# Shaping a minibinder for a Cro/CI family regulator

The target is a Cro/CI family transcriptional regulator from Pseudomonadota, possibly just one domain of the protein.

Target sequence: MTEGQAPVLRHLAANLKRLRQRAGLSQEQLSRLSGVSRRMLVGMEAGDSNVSLSTLDKVAAALGVLLPDLITDRSENPPRPVLAWTGRHRGSEAHLLQSVPASQLAELWEWVLMPGESYTSAADPAGWYEMVLVIEGELEITFADRVERLGPGQTLSYRSDRPFDYRPAADARVRFIRNVVI

The site spans helices, strands and loops, mixing nonpolar surfaces with charged side chains. A 70-residue minibinder meets it with several strands, a loop and a helix.

Starting binder: MEVVAKLKFVSKDGDKLHGTIYKDKETGTNSLDAAYKEKGSKRVKYYYIDEVADKKELMDLTKLFAKQLL

This is the structural model for those sequences.
């Protein structure tokens, strides 16, 4: 039994209903897949919630989602910049600034890379793009066939369906805005 | 809002979870920003919870998220 009427579970009912319906499952079908009683699932969706962590894990697994997907607020853009990456060098970090719906997603990021830091981006699926705008310092972007250098105020857009690297072009930090379009 | 805790977890594959906990001085409640990013990926999963009186609940929750995601 969780301490589970805690405020951290207040989104559970709505999330569970949404995720179950998105998966095309009745409460009975989810009960069979998860091994959680139908009565428990009905109660969870109604906001009745003496729910153990073990029960949450079973339900998440049956829905093909992760525990955070069940219990956090997924309805809003971040209210403030969200630190989502740090590098090997203190001060190398990336913050998600904004996110909006697009075909799948469009994101706006602020990145800082300290001297000596680099970031390798794996190839994305076809049709994905990025745009960058350098705010401070100089950015070097290395593709298999070319290298691009950008200073403050300069921009570049490119397909991201191939690997590339970011790094400071000089012995100084670079700060840049990155927009990911999917 | 005031940052009152930062947590970072890293998997052996280089995937990361960052948790930042804020306190609202006016209400005395806490909120959590948590971000999961796979190494090299463009995608991030962002998780948010607010209005939590006990910061320790959010710290424990962040650790649980790390266990689940990493």
């Amino acid at each position: 039994m969780t301490e589970g009427q805690a405020p951290v579970l207040r989104h559970l009912a709505a999330n569970l209903k949404r995720l179950r319906q998105r998966a095309g499952l009745s409460q009975e079908q989810l009960s069979r897949l998860s091994g959680v009683s139908r009565r428990m699932l009905v109660g969870m969706e109604a906001g009745d919630s003496n729910v153990s962590l073990s029960t949450l894990d079973k339900v998440a697994a049956a829905l093909g989602v992760l525990l955070p997907d069940l219990i956090t607020d997924r309805s809003e853009n971040p209210p403030r910049p969200v630190l989502a990456w740090t590098g090997r060098h203190r001060g190398s970090e990336a913050h998600l600034l904004q996110s909006v719906p697009a075909s799948q997603l469009a994101e706006l990021w602020e990145w800082v890379l300290m001297p000596g830091e680099s970031y390798t981006s794996a190839a994305d699926p076809a049709g994905w793009y990025e745009m960058v705008l350098v705010i401070e310092g100089e950015l070097e972007i290395t593709f298999a066939d070319r290298v691009e250098r950008l200073g403050p105020g300069q921009t570049l857009s490119y397909r991201s369906d191939r690997p590339f690297d970011y790094r400071p072009a000089a012995d100084a930090r670079v700060r840049f805005i990155r927009n990911v379009v999917i | 809002m005031e940052v009152v805790a930062k947590l970072k977890f890293v998997s052996k594959d280089g995937d990361k979870l960052h948790g930042t906990i804020y306190k609202d001085k006016e209400t005395g409640t806490n909120s959590l920003d948590a971000a999961y990013k796979e190494k090299g990926s463009k995608r991030v999963k962002y998780y948010y919870i607010d209005e939590v009186a006990d910061k320790k609940e959010l710290m424990d929750l962040t650790k649980l998220f790390a266990k689940q995601l990493l």

Every structure and outcome here reflects a computer prediction of the interface, not a laboratory measurement. Each design makes replacements in the incumbent, the best binder so far.

## Design 1

Q: Binder Y22, in strand 2, rests against target R80, while F65, in the binder's helix, touches target P68, I71 and T72. What do Y22M and F65Y do together?

A: The design scores below the incumbent and is dropped. It has no reliable bound structure, so the new contacts are unknown, and either replacement could be responsible.

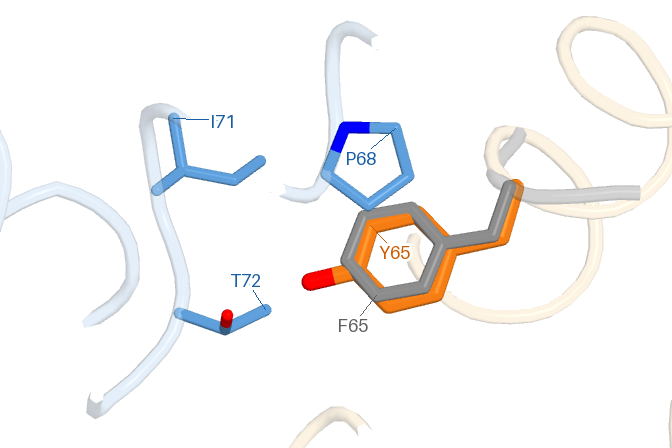
F65Y beside target P68, I71 and T72, with the old side chain gray, the new one orange and target residues blue. Each close-up shows one of several predicted models, with close polar atoms joined by dashes; the description keeps to bonds found in a majority of the models.

## Design 2

Q: Binder loop residue K42 forms salt bridges with target D124 and E130 and a hydrogen bond to target S121. In the binder's helix, L58 only grazes target V8. How does K42R with L58Y fare?

A: It underperforms in silico, and the incumbent stays. Its placement on the target is uncertain, so contacts cannot explain the result. Arginine keeps the positive charge, but both replacements add bulk.

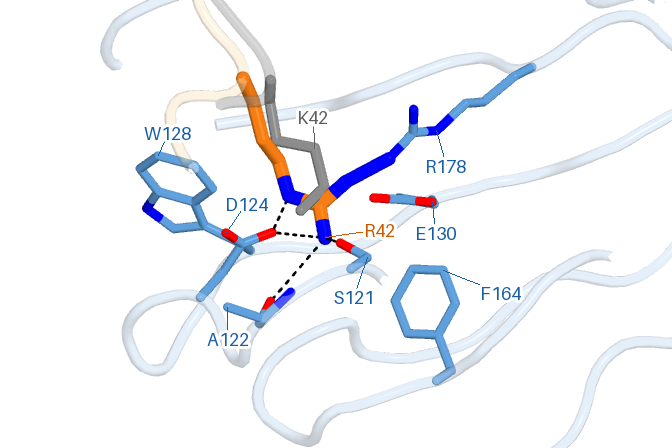
K42R among target S121, D124, E130 and R178.

## Design 3

Q: Binder Y22 lies against target R80, and binder F65 against target P68, I71 and T72. What follows from Y22R and F65L?

A: The predicted effect is negative, and neither is kept. No dependable complex emerges. Arginine might repel target R80, and leucine might cover less surface than a ring, but these are guesses from chemistry.

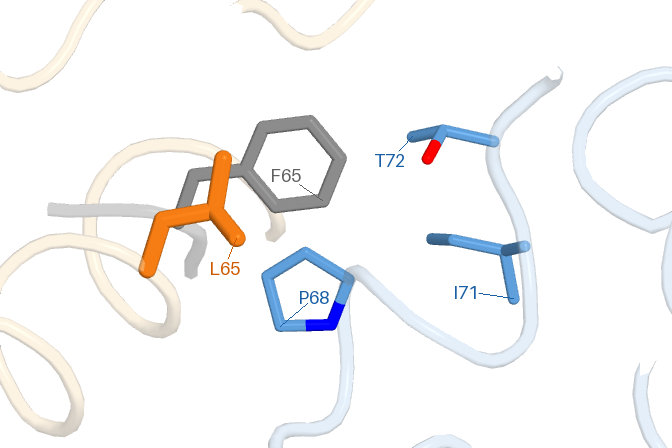
F65L near target P68, I71 and T72.

## Design 4

Q: In binder strand 3, D33 makes a salt bridge with target R80 and touches target V82, while A35 meets target A84. What about D33Y with A35K?

A: This design is predicted to bind worse and is set aside. Its position is unresolved. Losing the negative charge could hurt, as could crowding larger side chains into the interface.

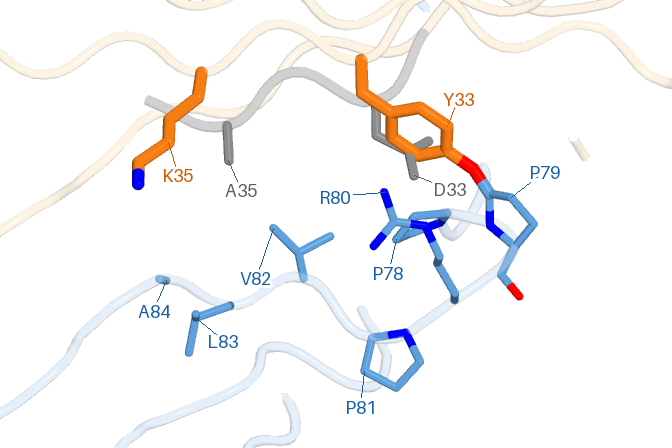
D33Y and A35K along target R80, V82 and A84.

## Design 5

Q: Binder Y47, in strand 4, lies on target P68 and T72. What happens when Y47F removes its hydroxyl?

A: The design scores about level with the incumbent, which remains. Phenylalanine touches the same residues, suggesting that the ring does most of the work here.

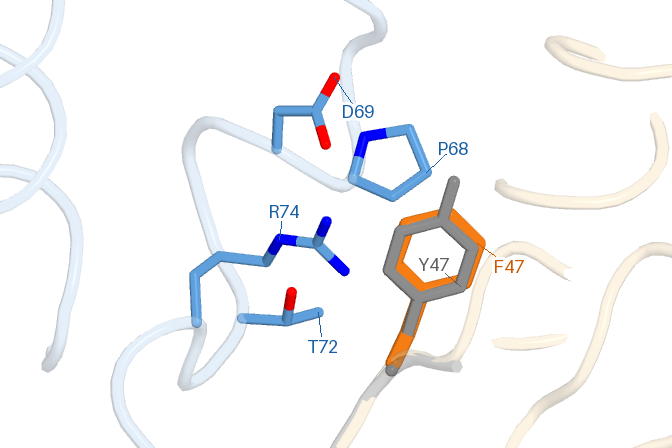
Y47F beside target P68, D69 and T72.

## Design 6

Q: Binder K16, in strand 2, hydrogen-bonds to the backbone of target T86, and binder F65 contacts target P68, I71 and T72. What comes of K16Q with F65Y?

A: The pair outperforms the incumbent in silico and is carried forward. Glutamine keeps the backbone bond and adds contact with target W85, while tyrosine retains only target P68. Elsewhere, the backbone of binder Y48 gains a hydrogen bond to target T72, and binder H18 loses its bond to target T86.

A neutral amide may suit the neighbouring tryptophan, though neither replacement is tested alone. Since F65Y also appears in design 1, the loss there may stem from Y22M.

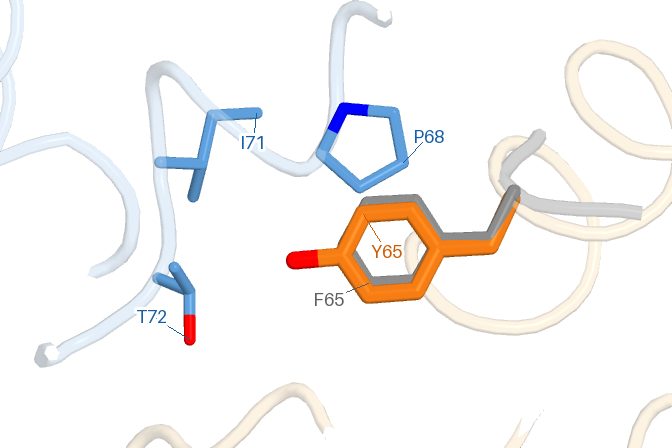
F65Y with target P68, I71 and T72.

## Design 7

Q: Binder D33 pairs with target R80 and touches target V82. What is the effect of D33N, similar in shape but uncharged?

A: The design is expected to be a weaker binder, so aspartate stays. Asparagine still touches target V82, but the salt bridge disappears, along with the hydrogen bond from binder S31 to target R80. The charge probably helps hold that arginine in place.

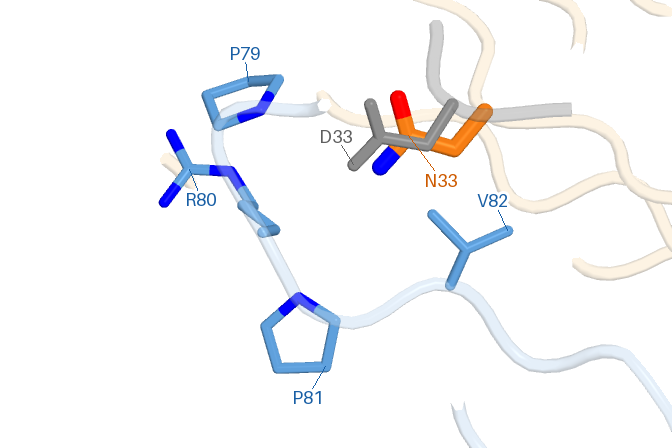
D33N next to target R80 and V82.

## Design 8

Q: Binder D33 bridges to target R80, and L61, in the binder's helix, sits against target V8 and I71. How do D33E and L61M fare?

A: They score far below the incumbent and are discarded. The prediction settles on no trustworthy arrangement. Glutamate keeps the charge but may reach too far, or methionine may fit the nonpolar patch less well.

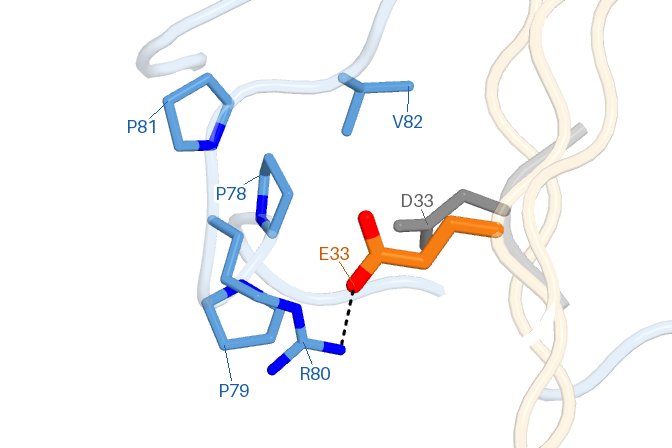
D33E near target P79, R80 and V82.

## Design 9

Q: Binder K37, in strand 3, touches target W85 and W111 and hydrogen-bonds to target Y119. Binder K42 pairs with target D124 and E130, and helical L64 meets target L53 and L67. What do K37M, K42R and L64M do?

A: The predicted effect is positive, and this becomes the incumbent. Binder M37 nestles among target A84, W85, W109, W111 and Y119, a largely aromatic cluster that plausibly prefers an uncharged chain. Binder R42 keeps the salt bridges and adds contact with target W111, Y119, F164 and Y166, rings that may suit its flat guanidinium group. Binder M64 touches only target L67.

Credit cannot be divided, but arginine is evidently tolerated here, which casts some suspicion on L58Y in design 2.

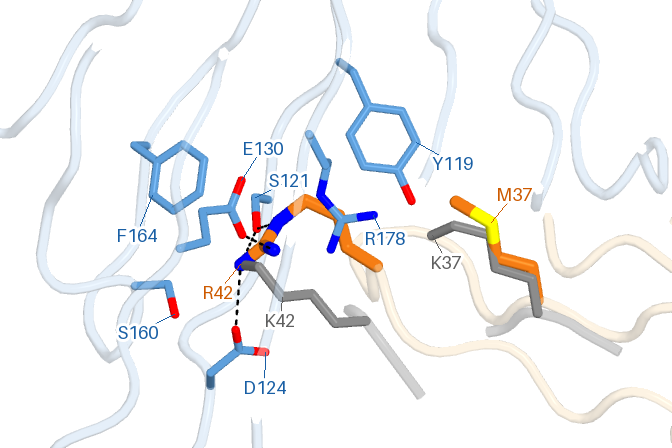
K42R and K37M with target Y119, D124, E130 and F164.

## Design 10

Q: Binder Y46, in strand 4, rests on target P78 and V82, while helical E57 just brushes target P7 and V8. What results from Y46K and E57L?

A: The design underperforms by a wide margin in silico and is dropped. Lysine hydrogen-bonds to target N77 and the backbone of target R74 but leaves target V82. Leucine reaches target Q5, V8 and L53. Meanwhile, binder R42 loses contact with target W111, Y119 and Y166. The new contacts may not repay the lost aromatic packing.

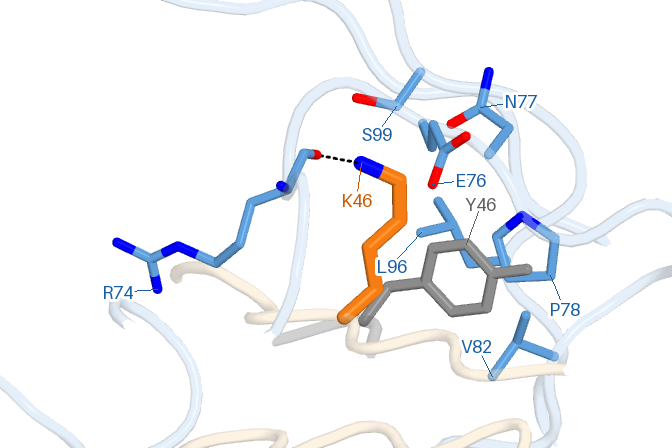
Y46K among target R74, N77, P78 and V82.

## Design 11

Q: Binder D50, in strand 4, holds target R10 through a salt bridge and a backbone hydrogen bond. What does D50S do?

A: It is predicted to bind better and is adopted. Serine keeps the backbone bond without the salt bridge. Elsewhere, binder R42 gains a hydrogen bond to the backbone of target A122. The local contacts do not explain the gain, though an exposed salt bridge often contributes little because water competes for the charges.

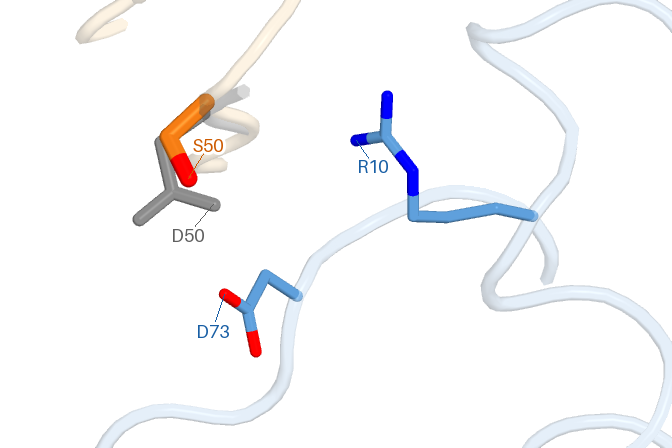
D50S beside target R10 and D73.

## Design 12

Q: Binder loop residue V44 touches target L96 and W109, and Q68, in the binder's helix, touches target L67. How does V44A with Q68I compare?

A: It scores above the incumbent and takes its place. Alanine keeps contact with target W109, while binder Y46 takes over target L96. Isoleucine covers target L67 and P68. A nonpolar side chain plausibly suits that patch, and alanine may make room for the tyrosine, but their contributions are not separated.

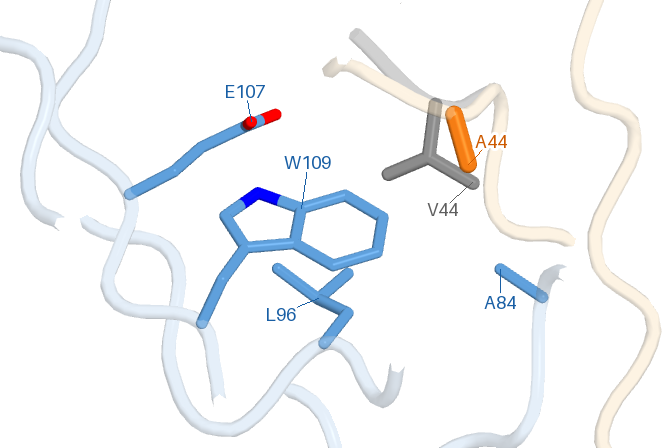
V44A near target L96 and W109.

## Design 13

Q: Binder D33 pairs with target R80, binder A44 touches target W109, and binder Y65 lies on target P68. What happens with D33E, A44L and Y65K?

A: A much weaker binder is expected, so the incumbent stands. Leucine reaches target L96 and W109, but glutamate loses the salt bridge and only skims target P79. Lysine leaves target P68 for a faint contact with target D57. Both designs containing D33E fall sharply, hinting that length matters as well as charge, although neither isolates it.

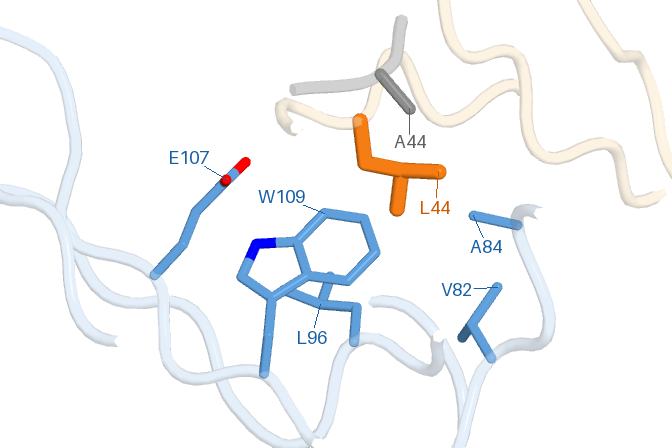
A44L with target L96, E107 and W109.

## Design 14

Q: Binder R42 forms salt bridges with target D124 and E130 while sitting near the positive target R178. What does the charge reversal R42E do?

A: The predicted effect is strongly negative, and arginine is retained. Glutamate gains a salt bridge with target R178 and hydrogen-bonds to target S121 and Y166, but it gives up the original bridges and sits close to the negative target E130. The pocket's acids appear to set its charge preference.

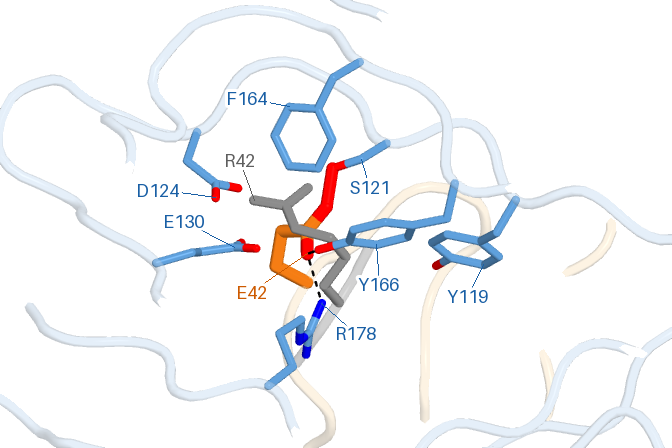
R42E among target D124, E130, Y166 and R178.

## Design 15

Q: Binder V52, in strand 4, touches target V8, and E57, in the binder's helix, touches target P7. What follows from V52R and E57Q?

A: The design scores below the incumbent and is not kept. Arginine finds no lasting partner, and glutamine hardly reaches target P7. Binder Y46 gains contacts with target S75 and E76, but the lost nonpolar packing may matter more.

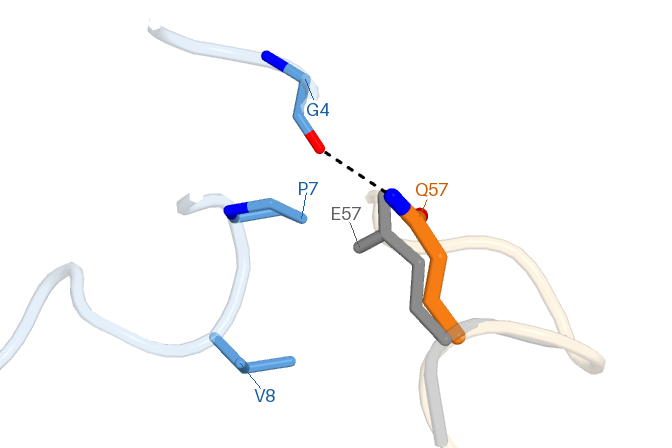
E57Q near target G4, P7 and V8.

## The resulting binder

Design 12 is the best overall and is predicted to bind far better than the start, with a confidently modelled interface. It carries K16Q, K37M, K42R, V44A, D50S, L64M, F65Y and Q68I.

Final binder: MEVVAKLKFVSKDGDQLHGTIYKDKETGTNSLDAAYMEKGSRRAKYYYISEVADKKELMDLTKMYAKILL

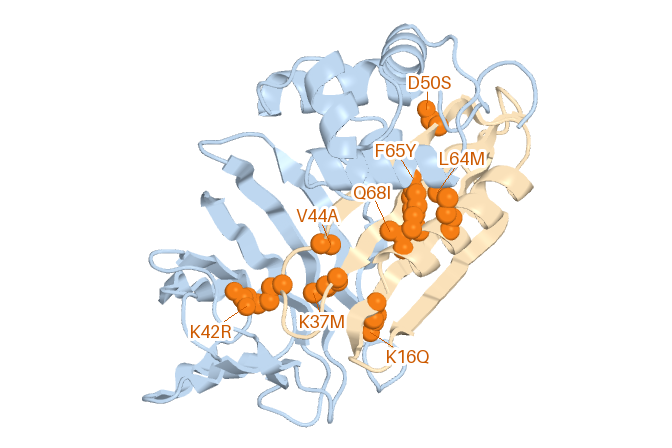
The final complex, with the target pale blue, the binder pale orange and side chains that differ from the start as orange spheres.

## What this target wants

The predictions favor charge in specific places. Binder position 42 calls for a long, positive side chain facing target D124 and E130, and position 33 for aspartate facing target R80. Not every salt bridge earns its place: at binder position 50, serine is preferred to aspartate, with the backbone still holding target R10.

Elsewhere they mostly favor uncharged packing, though much of the evidence comes from combined replacements. The best design puts binder M37 among the target's tryptophans, Q16 beside target W85, and a small A44 next to target W109. Binder L61, M64, Y65 and I68 cover the nonpolar surface around target L67, P68 and I71. Rings appear worth keeping at binder positions 22, 46, 47 and 65, although the hydroxyl at 47 seems dispensable.

The clearest things to avoid are a negative charge at binder position 42 and loss of the charge at 33. More tentatively, the predictions disfavor lengthening that aspartate or placing lysine or arginine at the binder's packing positions 22, 46, 52 and 65.